Mutating an antibody Fv against GroES

The target is the co-chaperone GroES from Pseudostreptobacillus hongkongensis.

Target sequence: MMKIRPLGNRILVEIVKFENKTKSGLILFDDNKIAENFAKVLEVSDKVTDISVNEYVIFDIDASMEVRNGDEIKYIVNSEDVYAKVDFKNE

Starting Fv, numbered sequentially along each chain: VH: EVQLLESGGGLVQPGGSLRLSCAASGFTDDYAIMGWVRQAPGKGLEWVSSILLFEGSTYYADSVKGRFTISRDNSKNTLYLQMNSLRAEDTAVYYCAKSDYSYNVNAFAYWGQGTLVTVSS VL: DIQMTQSPSSLSASVGDRVTITCRASQYISKDLNWYQQKPGKAPKLLIYSASNLPSGVPSRFSGSGSGTDFTLTISSLQPEDFATYYCQQYRRIPWTFGQGTKVEIK

The predicted pose of the binder on its target:
């Protein structure tokens, strides 16, 4: 299995597919490019200190490098091209 | 309050199978991590497996890959650990644990009481 | 894999003593480290998250510090209820790993 370790100020992410939620969860994105840019953080380089594994981010997919391994699609992106971390809150 | 209650532990022969259950209540947080941490008698803590509740990604320690499967039933708010091909070194108390997104998604803030699995011939 | 090494393996101290436990990571982990307390026969309890933050209900005598590879858990004034084993755990990279534990005994 290939392991990817981002260098510089980069992170490795994997796009998260949205599904309708039976718990009335807030849908933050529709099916446009913004929804396609919602991702889970898989790895961070040593220089990235404000983003952690298993956090969710919105990133600039057009500034990223796509890496495919079979059906798995991952993205390497500079942390400067990450637009936001996404937090979810319980009510 | 968050409550986690493990069940399904017991005595099993090497090569056997067991399924652990963790009944969870007191939260609606679909964005946390749940997982299993085990402790052999007289030994330290060992992470076994985790699942991200939001999108279902699963992770496994190398010592259990291919033998253990973590899963959950969203309708019953129950976490499972299917353990196959059990070995003597799998003997441990198995804790169910859950993170709290308000602290850190990767920090196990809530723990069950544990269920003992003994693998012995 | 990132190995976590705790020092000391055990210690004995008197009520009121300042106790310091160290945890060293084999690779850089930023502040991606948690501390857990486990009393005999009980489940672990989250004590410190993200190296230095206290969850609600954890007494202020506990503090954590460090970044990179070297981390410290400090108990400023040891109480009888602090008799326990303490574990560090990194979450920088999967697989997540724990230190081997530090047993604190009260004289």
């Amino acid at each position: 299995m290939m392991k990817i370790r981002p260098l510089g100020n980069r992170i490795l992410v994997e796009i998260v597919k949205f599904e309708n939620k039976t718990k009335s969860g807030l849908i933050l994105f529709d099916d446009n490019k913004i929804a396609e840019n919602f991702a889970k953080v898989l790895e961070v380089s040593d220089k990235v200190t404000d983003i952690s594994v298993n956090e969710y981010v919105i990133f600039d997919i057009d500034a990223s490098m796509e890496v495919r391994n079979g059906d798995e699609i991952k993205y390497i992106v500079n942390s400067e091209d990450v637009y936001a971390k996404v937090d979810f809150k319980n009510e | 309050e968050v409550q986690l209650l493990e069940s399904g532990g017991g005595l099993v022969q090497p090569g056997g199978s067991l399924r652990l259950s963790c009944a969870a209540s007191g939260f609606t947080d679909d964005y946390a991590i749940m997982g299993w941490v085990r402790q052999a008698p007289g030994k330290g803590l060992e992470w076994v497996s985790s699942i991200l509740l939001f999108e279902g990604s699963t992770y496994y320690a190398d010592s259990v890959k291919g033998r253990f499967t973590i899963s959950r039933d969203n309708s019953k708010n129950t976490l499972y650990l299917q353990m196959n091909s059990l070995r003597a070194e799998d003997t441990a108390v198995y804790y169910c644990a859950k993170s709290d997104y308000s602290y850190n998604v990767n920090a196990f803030a809530y723990w069950g009481q544990g269920t003992l699995v003994t693998v012995s011939s | 894999d990132i190995q976590m090494t705790q020092s000391p393996s055990s210690l004995s101290a008197s009520v009121g003593d300042r106790v310091t436990i160290t945890c060293r990571a084999s690779q850089y982990i930023s502040k991606d480290l948690n501390w857990y307390q486990q009393k005999p026969g009980k489940a672990p309890k989250l004590l410190i998250y993200s190296a230095s933050n206290l969850p609600s209900g954890v007494p202020s005598r506990f503090s954590g510090s460090g970044s990179g590879t070297d981390f410290t858990l400090t108990i400023s004034s040891l109480q009888p209820e602090d008799f326990a084993t303490y574990y560090c755990q990194q979450y920088r990279r999967i697989p997540w790993t724990f230190g081997q534990g530090t047993k604190v005994e009260i004289k």

All structures and binding effects here are a prediction model's presumably reasonable guesses, not measurements.

1. What do heavy-chain L52S and S57W do alongside light-chain R93W? L52 rests against target K40 and N54, S57 hydrogen-bonds to K40, and R93 lies against the like-charged target R5. Result: Predicted binding is reduced. W57 reaches target E14, V16 and K40, and W93 stays against R5, but S52 only grazes K40. Lost packing at position 52 may outweigh the added contacts.

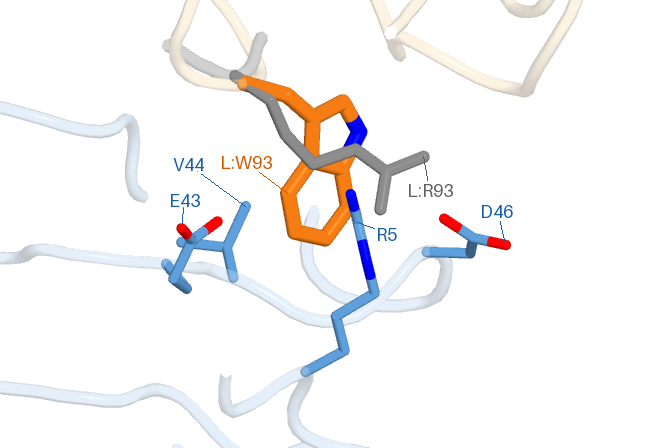
Light-chain R93W near target R5, E43 and D46, with the old side chain gray, the new one orange and target residues blue. Throughout, dashed lines are the polar contacts of just the one model drawn; only those that persist from model to model count as bonds in the text.

2. How about heavy-chain L52Y, N104S and V105P? L52 and V105 both touch target N54, while N104 has no steady partner. Result: Computed binding goes down. The model cannot place this mutant reliably, so contacts offer no explanation.

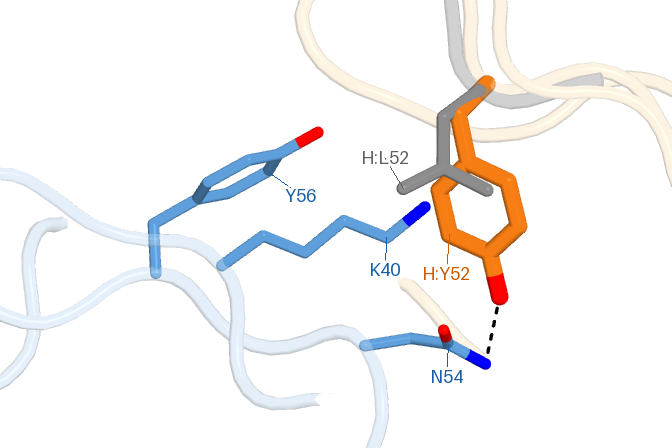
Heavy-chain L52Y near target K40, N54 and Y56.

3. What follows from heavy-chain L52A and E55D with light-chain S30N? L52 contacts target K40 and N54, E55 forms a salt bridge with K40 and a hydrogen bond to target Y56, and S30 grazes target T49. Result: Predicted binding is essentially unchanged. A52 makes little contact, but D55 keeps both polar links and adds target N20, while N30 hydrogen-bonds to the T49 backbone. Gains and losses may cancel.

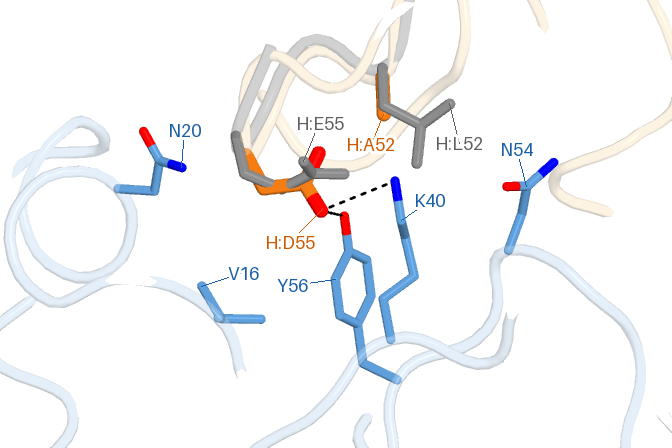
Heavy-chain E55D and L52A near target N20, K40, N54 and Y56.

4. Where do heavy-chain D30M and F54M with light-chain S30L take us? D30 pairs with target K23, F54 lies on target V16, F18, F38 and Y56, and S30 brushes target T49. Result: Computed binding stays about level. M30 loses the salt bridge, M54 touches target F38, Y56 and F88, and L30 meets T49. Methionine seems an adequate hydrophobic substitute for the ring.

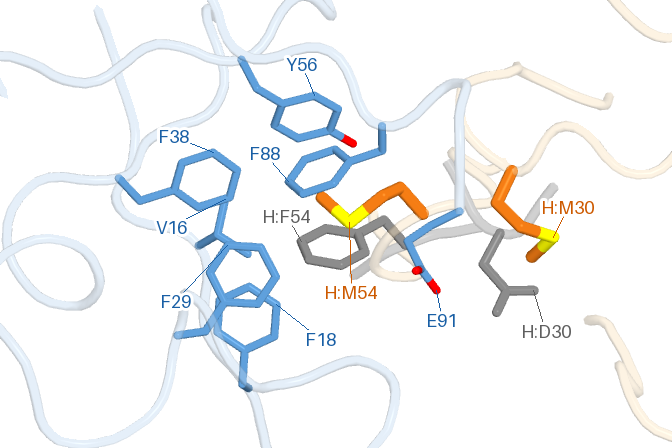
Heavy-chain F54M and D30M with target F18, F38, Y56 and F88.

5. What if heavy-chain L52Y, E55D and V105P come together? L52 and E55 contact target K40, and L52 and V105 contact target N54. Result: The mutant is predicted to bind worse. Its placement is uncertain. It shares L52Y and V105P with mutant 2, so crowding by tyrosine or loop distortion by proline is plausible.

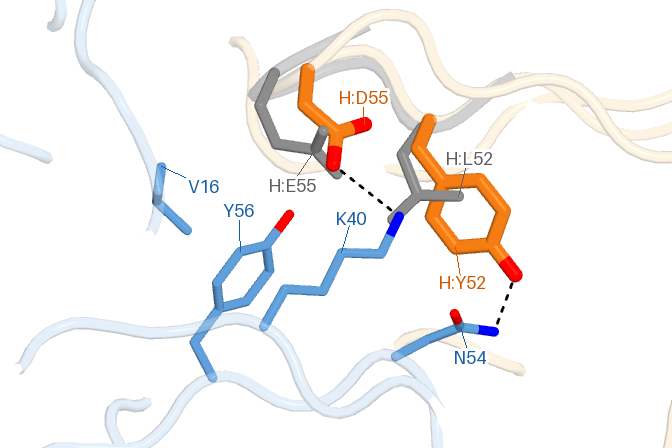
Heavy-chain E55D and L52Y near target K40, N54 and Y56.

6. How do heavy-chain Y31W, L52H and Y59M fare? Y31 touches target F88, L52 touches target K40 and N54, and Y59 hydrogen-bonds to K40. Result: The set is expected to enhance affinity, and this mutant replaces the starting Fv as the current lead. W31 contacts target T22 and F88, and M59 rests on N54. H52 keeps leucine's packing and adds hydrogen bonds to target N54 and Y56. That polar fit may help, though no mutation is tested alone.

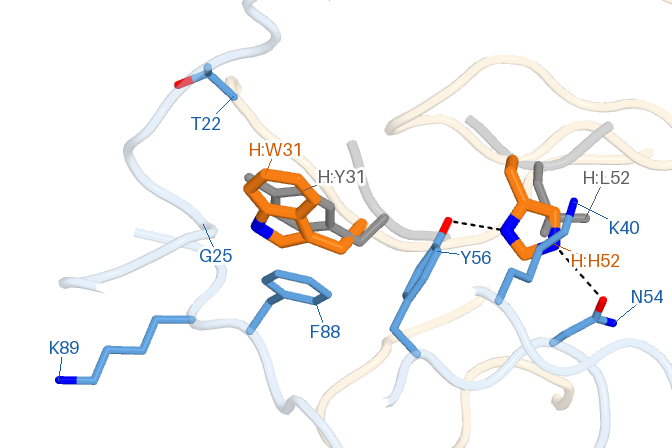
Heavy-chain Y31W and L52H with target T22, N54, Y56 and F88.

7. What would you expect of heavy-chain D29G and I33N with light-chain Y28F? D29 grazes target S24 and N90, I33 rests on target N54, and Y28 on target D46. Result: Computed binding falls far below that of the current lead. G29 has no steady partner and N33 scarcely reaches N54, although F28 adds target T49. Heavy-chain H52 loses its packing on target K40 and E55 its salt bridge, suggesting that the disturbance spreads to CDR-H2.

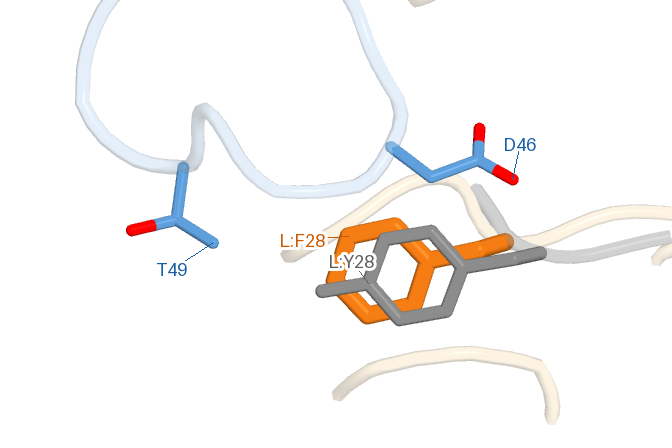
Light-chain Y28F near target D46 and T49.

8. What happens with light-chain Y28S, R92V and R93K? Y28 touches target D46, R92 hydrogen-bonds to the backbone of target S45 and V48, and in the current lead R93 forms salt bridges with target E43 and D46. Result: Predicted binding is greatly reduced. No dependable arrangement emerges, but valine cannot supply arginine's side-chain hydrogen bonds, which may contribute.

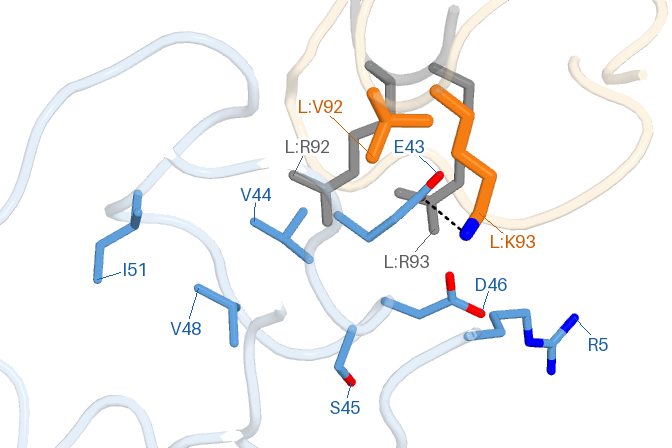
Light-chain R93K and R92V near target E43, S45, D46 and V48.

9. And heavy-chain W31Y and E55D with light-chain W96L? W31 touches target T22 and F88, E55 engages target V16, K40 and Y56, and W96 brushes target N54. Result: Expected affinity is about the same. Y31 keeps F88 and hydrogen-bonds to the backbone of target S24, while L96 makes no lasting contact. D55 gives up Y56 but retains the K40 salt bridge. An aromatic at 31 and an acid at 55 apparently suffice here.

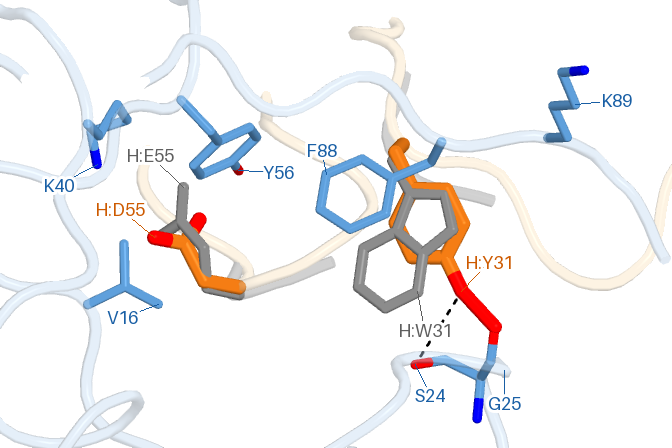
Heavy-chain W31Y and E55D with target S24, K40, Y56 and F88.

10. What comes of heavy-chain F54D with light-chain Q27D? F54 now lies against target V16, K21, L26, F38 and Y56, and Q27 skims target R5. Result: The mutant is predicted to bind far worse. D54 trades that packing for a salt bridge with K21, and D27 finds no stable partner. A carboxylate probably suits this largely hydrophobic patch poorly, though Q27D may share the blame.

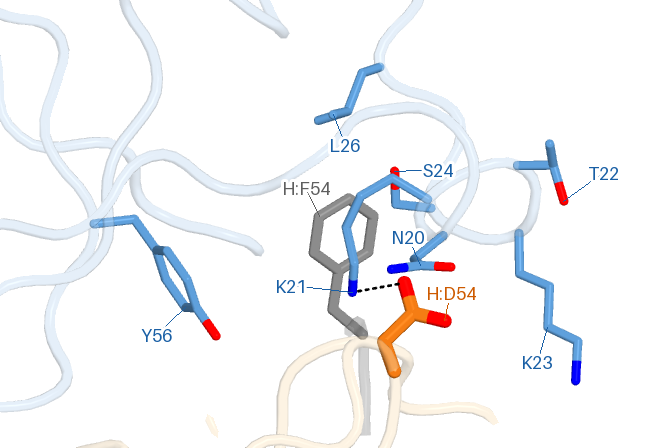
Heavy-chain F54D near target K21, L26 and Y56.

11. How would heavy-chain F54N and E55L do with light-chain I94V? F54 covers that same patch, E55 pairs with target K40, and I94 grazes target V53 and N54. Result: Computed binding drops steeply. Heavy-chain N54 holds no steady contact, and V94 only brushes target K3. L55 touches target V16, K40 and Y56 without the salt bridge or hydrogen bond. Both the lost packing and the lost charge pairing may matter.

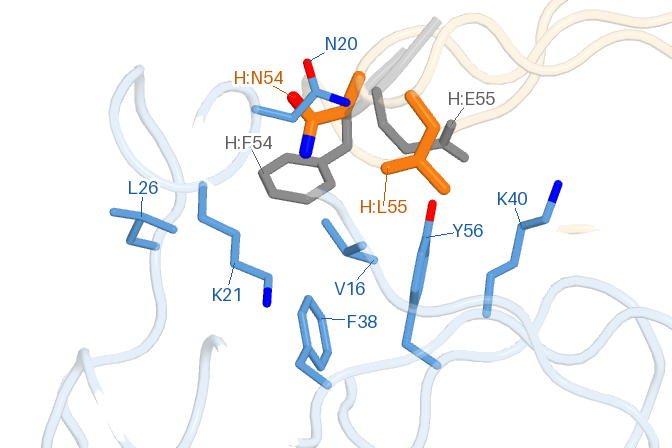
Heavy-chain E55L and F54N near target V16, F38, K40 and Y56.

12. What about heavy-chain I33S with light-chain R93E? I33 contacts target N54, and R93 sits beside target R5 while pairing with target E43 and D46. Result: These mutations are expected to reduce affinity sharply. S33 loses its contact, and E93 replaces the salt bridges with a negative charge near E43. The acidic neighbours seem to count for more than R5, although I33S clouds that inference.

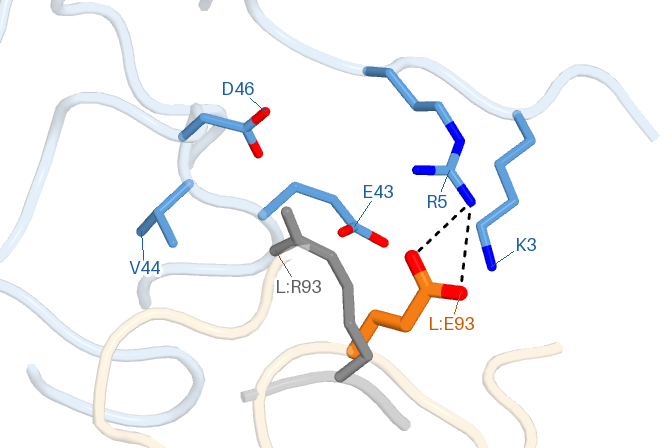
Light-chain R93E near target R5, E43 and D46.

13. What is the effect of heavy-chain N106D with light-chain Q27D and R92H? N106 hydrogen-bonds to target N54 and the V53 backbone, Q27 skims target R5, and R92 holds the backbone of target S45 and V48. Result: The mutant is far inferior by the score. Its position is unresolved, so disruption of those hydrogen bonds is only a guess.

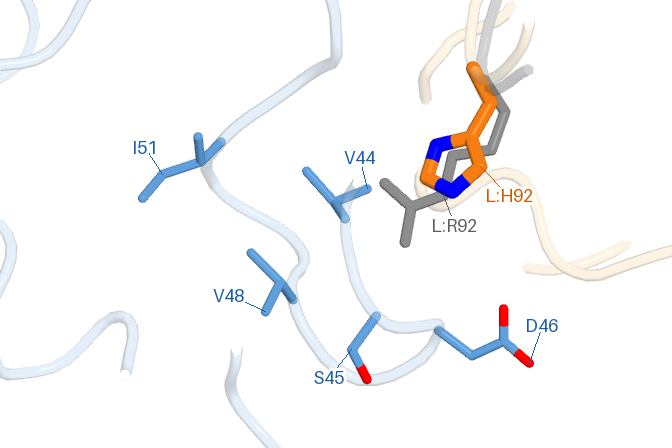
Light-chain R92H near target V44, S45 and V48.

14. How does the complex respond to heavy-chain W31L and E55H? W31 contacts target T22 and F88, and E55 engages target V16, K40 and Y56. Result: Predicted binding is reduced. L31 touches Y56 and F88, while H55 keeps the Y56 hydrogen bond but forms no salt bridge with K40. The missing charge is a likely cause, perhaps alongside the smaller side chain at 31.

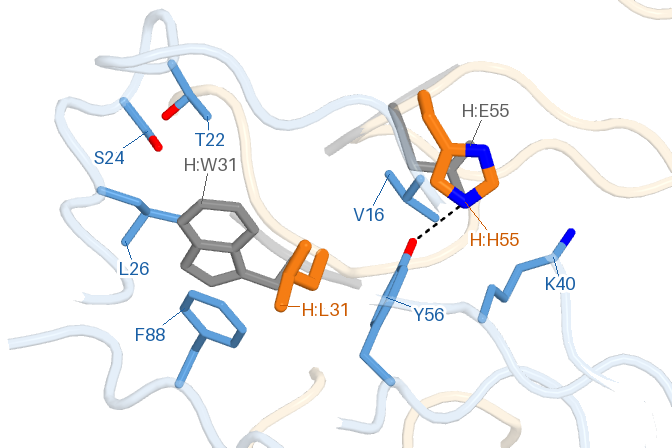
Heavy-chain E55H and W31L with target K40, Y56 and F88.

15. What do heavy-chain D100Y and N106V bring to CDR-H3? D100 grazes target N90, and N106 hydrogen-bonds to target V53 and N54. Result: Computed binding goes down markedly. There is no trustworthy structure to inspect, but this mutant and mutant 13 both replace N106, hinting that its amide matters.

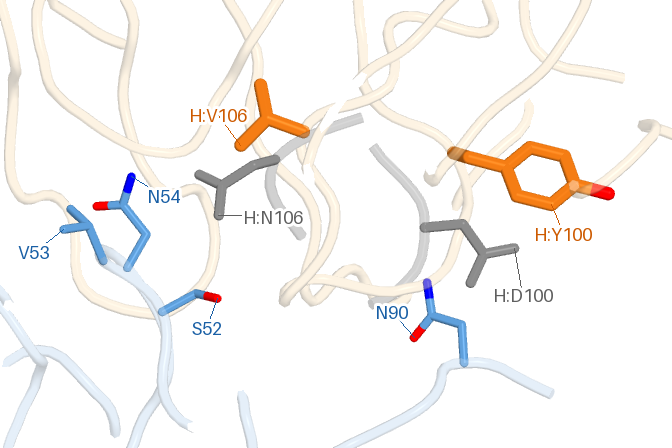
Heavy-chain N106V and D100Y with target V53, N54 and N90.

16. What if heavy-chain E55Y joins light-chain Y91K? E55 pairs with target K40, and Y91 lightly touches target S52 and V53. Result: The mutant is predicted to bind much worse. It cannot be placed with confidence, though tyrosine's inability to replace the salt bridge is one possible cause.

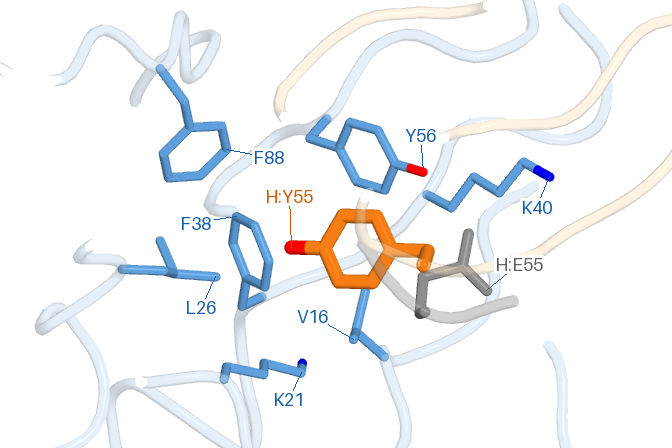
Heavy-chain E55Y near target V16, K40 and Y56.

17. How do heavy-chain F54M and light-chain Y28L turn out? F54 rests on target V16, K21, L26, F38 and Y56, and Y28 on target D46. Result: Predicted binding is improved, making this the current lead. M54 merely brushes target K23 and L28 scarcely reaches D46, so their own contacts do not explain the gain. Heavy-chain W31 now settles on F38 and Y56, which may help, but it also does so in mutant 10.

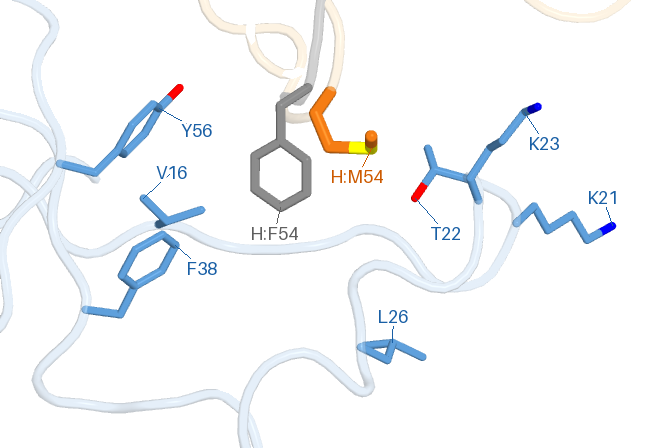
Heavy-chain F54M near target K23, F38 and Y56.

Mutant 17 is the best design overall, carrying heavy-chain Y31W, L52H, F54M and Y59M and light-chain Y28L. It is predicted to bind far better than the starting Fv, with moderate confidence in the modelled interface.

Final Fv: VH: EVQLLESGGGLVQPGGSLRLSCAASGFTDDWAIMGWVRQAPGKGLEWVSSIHLMEGSTMYADSVKGRFTISRDNSKNTLYLQMNSLRAEDTAVYYCAKSDYSYNVNAFAYWGQGTLVTVSS VL: DIQMTQSPSSLSASVGDRVTITCRASQLISKDLNWYQQKPGKAPKLLIYSASNLPSGVPSRFSGSGSGTDFTLTISSLQPEDFATYYCQQYRRIPWTFGQGTKVEIK

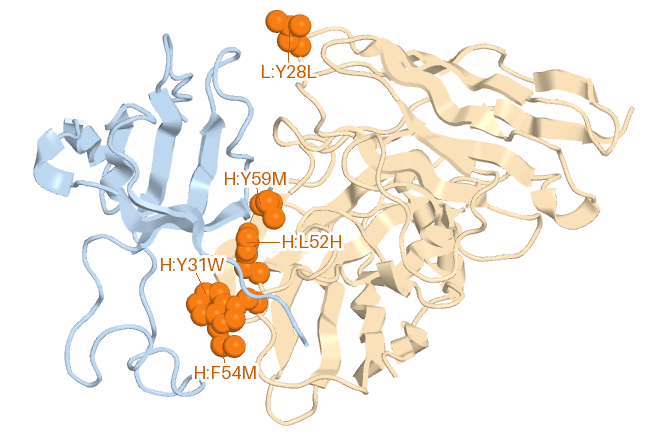
The final complex, with the target pale blue, the binder pale orange and side chains that differ from the start as orange spheres.

So what does this target want? Because the mutations come in groups, each preference is an inference. On the heavy chain, the predictions favor an aromatic at 31 against target F88 and its hydrophobic neighbours, histidine at 52 to hydrogen-bond with target N54 and Y56, and an acid at 55 to pair with target K40. Around target N54, they favor hydrophobic packing from heavy-chain I33, M59 and V105, plus the amide of N106. Heavy-chain position 54 accepts phenylalanine or methionine.

On the light chain, the predictions favor arginine at 92 for the backbone of target S45 and V48, and at 93 for target E43 and D46. They argue against replacing these arginines and, on the heavy chain, against losing the acid at 55, altering N106, or putting small polar residues at 33 or 54.